# A nanobody against a Nudix hydrolase domain

The surface this nanobody covers combines an exposed β-strand, its flanking loops and a neighbouring helix. It belongs to a Nudix hydrolase domain-containing protein from Actinomycetes. Every structure here is predicted, and every binding outcome is inferred from those structures without measurement.

Target sequence: MPDVVAAVLLAGDRVALFKRSRLVTGDAGRWHCVTGYLPAGADPLDHARVELVEETGLGGDDVVLARRGDRLVRLCPRGATWQVFPFLFRTARDALELNWEHDEYRWVRPADIDELDIVPWLWDVLSAVGRPGLLLDGA

Starting nanobody: QVQLQESGGGLVQPGGSLRLSCAASGTISSLKGMGWYRQAPGKERELVASIYELDFLTYAESVEGRFTISRDNVKNTLYLQMNSLKPEDTAMYYCRDEKSGSWGQGTQVTVSS

The two are predicted to dock like this:
Amino acid sequence: MPDVVAAVLLAGDRVALFKRSRLVTGDAGRWHCVTGYLPAGADPLDHARVELVEETGLGGDDVVLARRGDRLVRLCPRGATWQVFPFLFRTARDALELNWEHDEYRWVRPADIDELDIVPWLWDVLSAVGRPGLLLDGA
Amino acid sequence: QVQLQESGGGLVQPGGSLRLSCAASGTISSLKGMGWYRQAPGKERELVASIYELDFLTYAESVEGRFTISRDNVKNTLYLQMNSLKPEDTAMYYCRDEKSGSWGQGTQVTVSS
């Protein structure tokens, strides 16, 4: 069962969302946060930082861990389960360098996220790492 | 707009069970799904479980294996079966339509010996 890290990148009151490339399998063309498979034996936080460098160009000095979200357990229709390790990072840098996995990025306020065609479980990640006033402020 | 009304809360002893219902009116988004959230006094509202189209499910670690989310699309009703309840599960439980961001009024669950 592949575990997944999910890294939400926050600058001020905006989160970075990334349009998945038409070259990826699953949810192509939909918007999501940075995600990647967790290699066996790897530390989830360390790997989330690896994925941030690879997918955004932001390294250790560019981001600060703001919150480690509670682990999520996801179930798909064919009975497979996997875990998601969600993290929130803050950055002062809003210029990102995308790799082949994403066609574009946007910095969006949480209230504007529902205007995008998002990966459906992005809401679960945002809920796990968000403060109610920032990411779930519709409550 | 979606309107949501929760029911089924109550007082139970540790180890007990409850089934929450959330009646929805209006159009439910097939892309964003629906979820159950909870808020204990003095704490932030947190995700409990969500269900998306094609039966993709998400559970918070703290409830996985004990709670089951489901829905009846004919009745437009979301359910949360809560088994093996613990005092830590005491909270106001809310359902949410993820697309519209609409919340129900909440239903109180209290687990106390």
């Amino acid at each position: 069962m592949p575990d997944v890290v999910a890294a939400v990148l926050l600058a001020g009151d905006r989160v970075a969302l990334f349009k998945r490339s038409r070259l990826v399998t699953g949810d192509a063309g939909r918007w999501h946060c940075v995600t990647g498979y967790l290699p066996a034996g790897a530390d989830p936080l360390d790997h989330a930082r690896v994925e941030l460098v690879e997918e955004t160009g932001l390294g250790g000095d560019d981001v600060v861990l703001a919150r480690r979200g509670d682990r999520l357990v996801r179930l798909c229709p064919r009975g497979a389960t996997w875990q998601v390790f969600p993290f929130l990072f803050r950055t002062a840098r809003d210029a990102l360098e995308l790799n082949w996995e994403h066609d574009e990025y946007r910095w969006v306020r949480p209230a504007d996220i529902d205007e995008l065609d998002i990966v459906p479980w992005l809401w679960d990640v945002l809920s796990a790492v968000g403060r109610p006033g920032l990411l779930l402020d519709g409550a | 707009q979606v309107q949501l009304q929760e029911s089924g809360g109550g007082l139970v002893q540790p180890g007990g069970s409850l089934r929450l219902s959330c009646a929805a009116s209006g159009t439910i988004s097939s892309l964003k799904g629906m979820g159950w959230y909870r808020q204990a006094p003095g704490k932030e509202r947190e995700l409990v479980a969500s269900i998306y189209e094609l039966d993709f499910l998400t559970y918070a670690e703290s409830v996985e294996g004990r709670f089951t989310i489901s829905r009846d699309n004919v009745k437009n009703t979301l359910y949360l079966q809560m088994n093996s309840l613990k005092p830590e599960d005491t909270a106001m439980y809310y359902c949410r339509d993820e697309k519209s961001g609409s919340w129900g009024q909440g239903t109180q669950v209290t687990v106390s010996s």

Numbering runs sequentially along each chain, with no antibody scheme. The target's strand includes L72 to C76, and its helical patch includes P120, W121, W123, D124 and S127. Each variant makes substitutions in the binder and is compared with the best design so far.

## CDR1 and the CDR2 turn

The binder is first changed by K32M, at a CDR1 lysine with no lasting target contact. What follows for predicted binding is impairment. Methionine finds no partner either, although binder W103 now rests against target L136. The contacts do not explain the loss, and K32 stays.

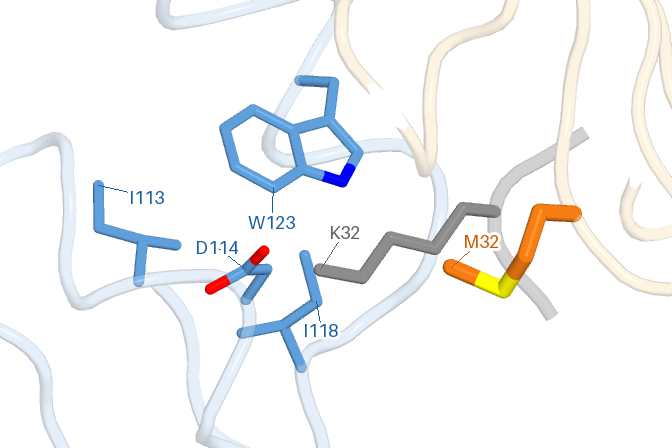
K32M near target I113, D114, I118 and W123, with the old side chain gray, the new one orange and target residues blue. Dashes in these pictures mark polar contacts in a single prediction; the text goes by what most predictions agree on, which may be fewer bonds.

The next variant pairs K32L with D55N, at a CDR2 aspartate that grazes target L75 and P77. Predicted engagement wanes sharply, and no reliable binding arrangement emerges. Both substitutions remove a charge, but their effects cannot be separated, and neither is kept.

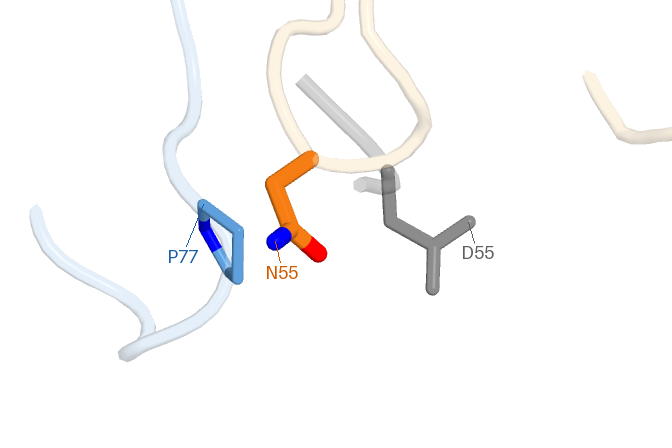
D55N near target P77, with the variant overlaid on the earlier design's pose.

G33N alters a CDR1 glycine with no persistent contact, while F56M replaces a CDR2 ring lying against target C76, P77 and W82. The computed binding call is a gain. N33 makes no firm contact, and M56 keeps C76 and W82 but releases P77. Flexible methionine may fit this hydrophobic patch better, or replacing glycine may steady CDR1. Both carry forward.

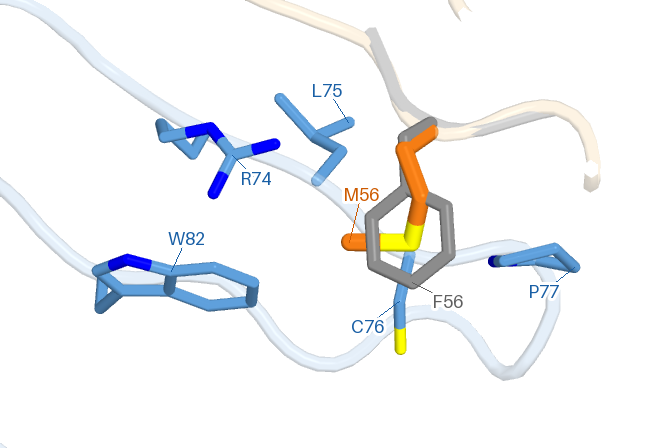
F56M beside target R74, L75, C76, P77 and W82.

## The CDR2 strand and CDR3

Y52W and Y59P change CDR2 together. Binder Y52 lies against target P120, W121 and D124, hydrogen-bonding to D124 and the P120 backbone. Binder Y59 forms a backbone hydrogen bond with target V73 and leans on L75. Following these substitutions, the modelled complex is much less stable, with no dependable placement of the binder. Either could be responsible: tryptophan lacks tyrosine's hydroxyl, and proline lacks the backbone NH used in strand pairing. Both tyrosines stay.

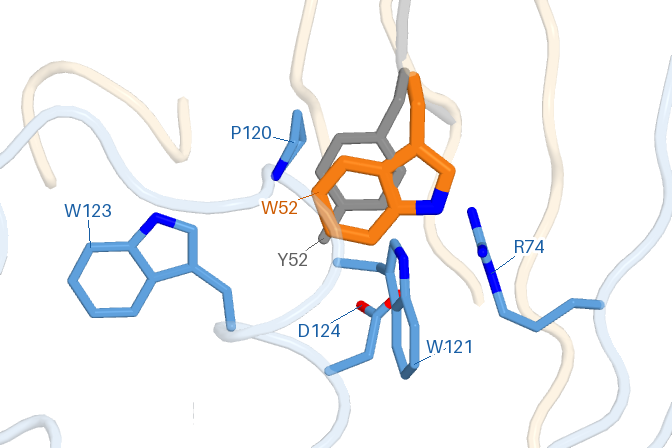
Y52W among target R74, P120, W121, W123 and D124, with the variant overlaid on the earlier design's pose.

L57M alters a CDR2 residue whose backbone pairs with target L75, and E98V replaces a CDR3 glutamate resting on target W123. Against the best design so far, the pair is predicted to make a better binder. M57 keeps the backbone bond and adds packing against L75, which binder Y59 gives up. V98 still meets W123, and a nonpolar side chain plausibly suits that ring better than a carboxylate. Both are kept, though neither can be credited alone.

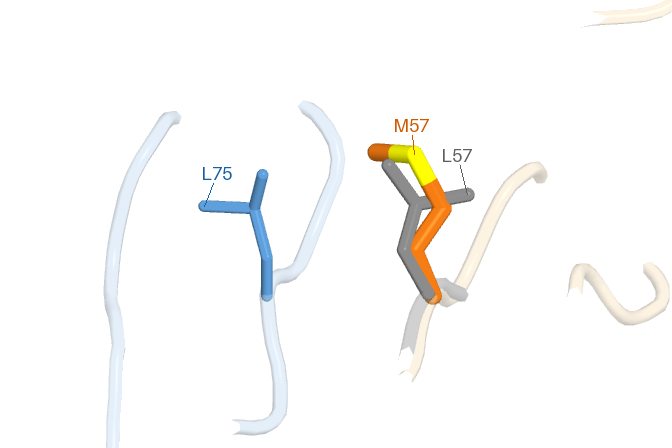
L57M beside target L75.

V98Y then puts an aromatic ring where valine touches target W123. Adding it should make binding tighter, according to the prediction. Y98 also lies on W123, while framework Y37 and L47 now settle against target S127, with Y37 regaining a hydrogen bond present at the start. The broader side chain probably covers the tryptophan better and may help seat the framework on the helix. Y98 is kept.

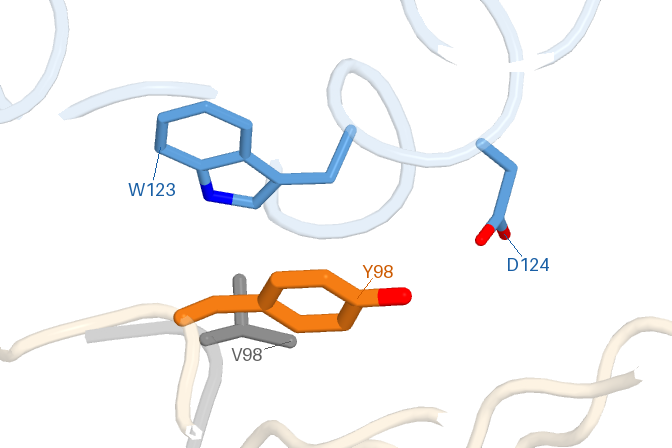
V98Y beside target W123 and D124.

The binder is next changed by Y52L, at the tyrosine spanning target P120, W121 and D124, and R96I, at a CDR3 arginine brushing target W123 and L136. The predicted consequence is severe impairment. L52 retains packing with P120 and W121 but loses its hold on D124 and the bond to P120. I96 only skims L136, and binder T58 loses its hydrogen bond to target R74. The missing hydroxyl is a likely cause, though R96I may contribute. The pair is dropped.

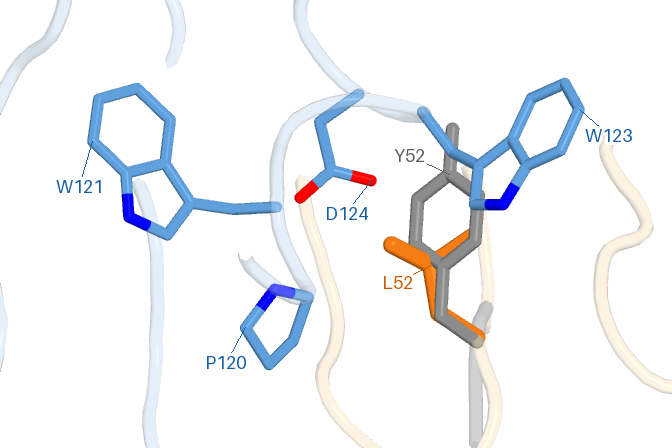
Y52L among target P120, W121, W123 and D124, with the old binder overlaid on the new pose.

M57S shortens the residue that meets target L75 through both backbone and side chain. Predicted engagement persists essentially unchanged. Serine loses the packing but preserves the backbone bond, suggesting that strand pairing matters more here than side-chain contact. This also hints that E98V drove the earlier joint gain. M57 remains.

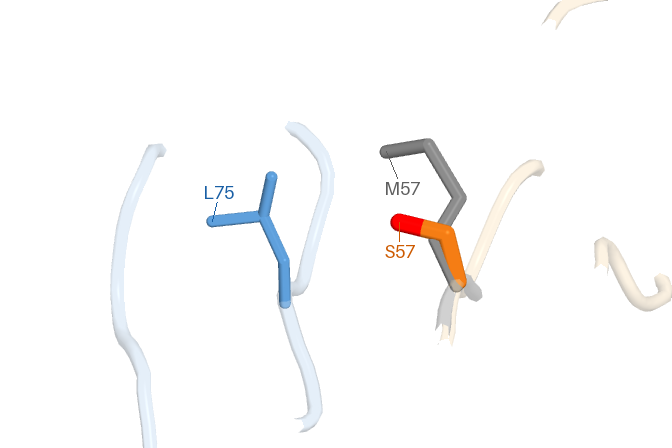
M57S beside target L75.

D55E lengthens the acidic side chain at the fringe of target L75 and P77. The computed binding call is no appreciable change. Glutamate keeps the charge and the same glancing contacts, so the extra reach apparently finds nothing useful. D55 stays.

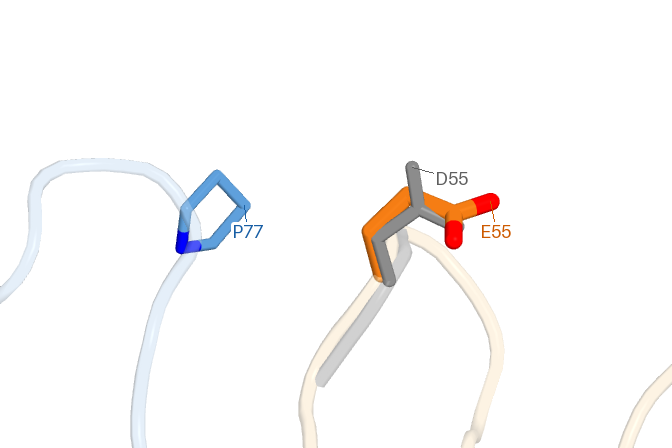
D55E near target P77.

## The helix face and its surroundings

S50K replaces a CDR2 serine hydrogen-bonded to target D124, and G101A adds a methyl group to a CDR3 glycine just reaching target G138. The modelled complex is far less stable, and the binder finds no convincing position. Lysine could in principle pair with aspartate, but it may be too long for a site that serine fits. Alanine may also constrain CDR3. Neither is kept.

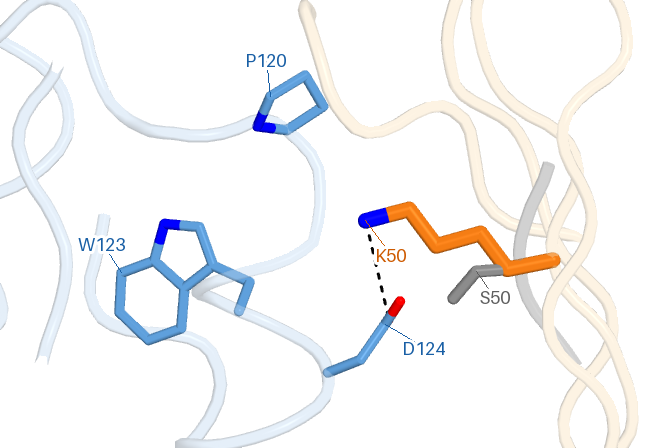
S50K near target P120, W123 and D124.

N33H changes a CDR1 residue that now sits lightly against target P120, while M57Y enlarges the residue paired with target L75. This combination is predicted to leave a much poorer binder. H33 and Y57 preserve their predecessors' contacts, and binder Y59 returns to L75. However, binder Y52 stops packing against target D124, and binder T58 loses its bond to target R74. Added bulk at either site may shift CDR2, and both substitutions are discarded.

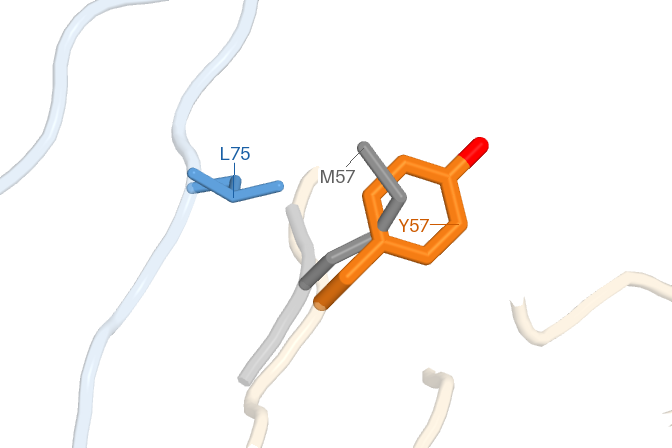
M57Y beside target L75.

Another variant combines N33H, again beside target P120, with S50A, which removes the hydroxyl bonded to target D124. Together they are expected to make binding much weaker. H33 presses more closely on P120, but A50 hardly reaches D124, and binder L47 leaves target S127. The lost hydrogen bond is a plausible cause. However, both variants containing H33 fare badly, so histidine is also suspect. N33 and S50 stay.

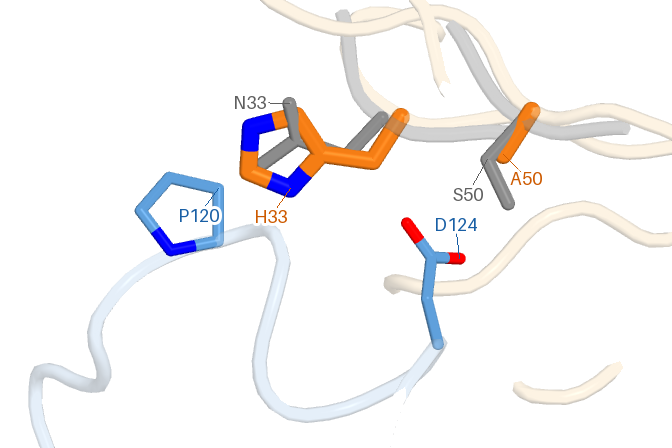
N33H and S50A beside target P120 and D124.

The binder is then changed by T58L and Y59W. Its CDR2 residue T58 nestles against target L72, R74 and D124, hydrogen-bonding to the latter two, while Y59 pairs with the target V73 backbone. Predicted binding is heavily impaired, and no trustworthy complex forms. Leucine cannot reproduce threonine's polar bridge between strand and helix, and tryptophan may crowd the strand. The effects are not separated, and neither substitution is kept.

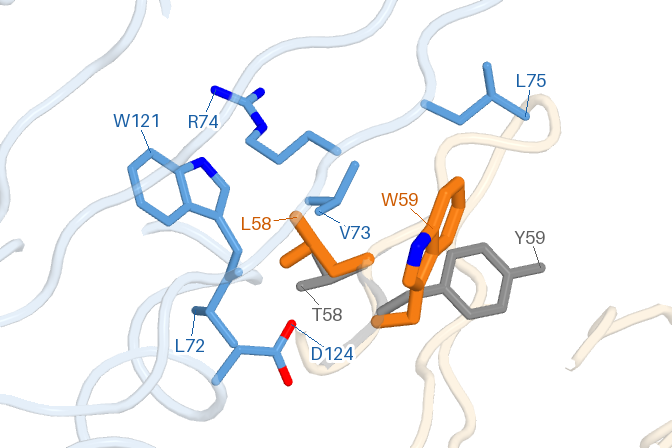
T58L and Y59W among target L72, V73, R74, L75, W121 and D124.

S50E replaces the serine bonded to target D124, and Y98L replaces the ring on target W123. Modelled engagement falls steeply. The binder adopts a different pose, in which both new residues merely graze target A111. Glutamate would probably repel D124 in the original arrangement, while leucine offers W123 less surface than tyrosine. The pair is set aside.

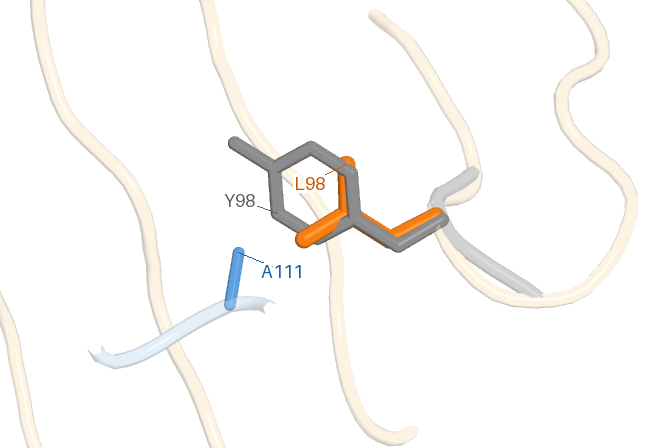
Y98L near target A111, with the old binder overlaid on the new pose.

L54H alters a CDR2 leucine in faint contact with target P77. The predicted binding call is about the same. Histidine touches P77 just as lightly, as fits a peripheral position that contributes little. L54 stays.

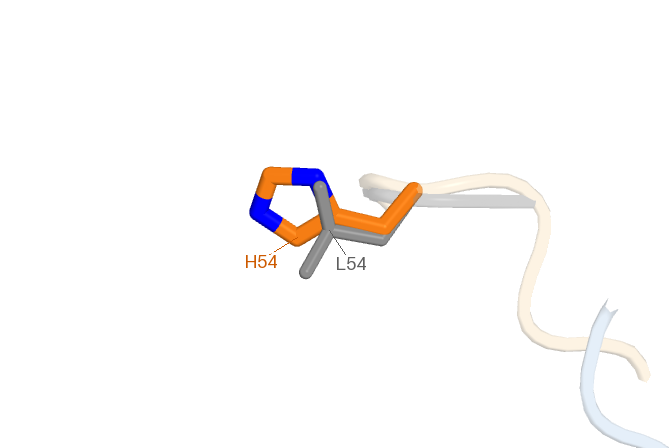
L54H, with no target residue close enough to be drawn.

## What the target wants

The best design overall carries G33N, F56M, L57M and E98Y, the last reached through valine. It is predicted to bind far better than the starting nanobody, with a confidently modelled interface.

Final nanobody: QVQLQESGGGLVQPGGSLRLSCAASGTISSLKNMGWYRQAPGKERELVASIYELDMMTYAESVEGRFTISRDNVKNTLYLQMNSLKPEDTAMYYCRDYKSGSWGQGTQVTVSS

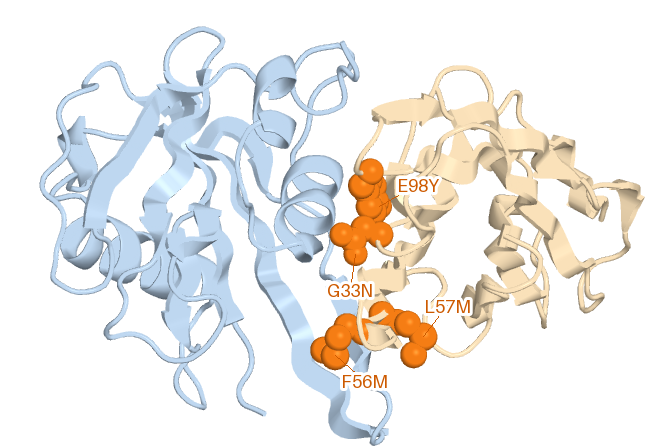
The final complex, with the target pale blue, the binder pale orange and side chains that differ from the start shown as orange spheres.

The predictions favor a binder that pairs its backbone with the target strand, through positions 57 and 59 against target L75 and V73. Methionine or serine serves at 57, and methionine at 56 fits the patch formed by target C76 and W82.

At the helix, they favor hydroxyl side chains around target D124: serine at binder position 50, tyrosine at 52 and threonine at 58. Every variant replacing one of these fares much worse, although each also carries another substitution. Tyrosine at 98, against target W123, gives the only gain traceable to a single substitution. Binder framework residues complete the interface, with Y37 and L47 on target S127, and E44 and E61 forming salt bridges with target R67 and R71. These framework positions are untested.

Binder positions 54 and 55 tolerate histidine and glutamate, respectively. The predictions caution against methionine at 32 and, less conclusively, against histidine at 33, long charged side chains at 50, proline at 59, and added bulk along the paired strand.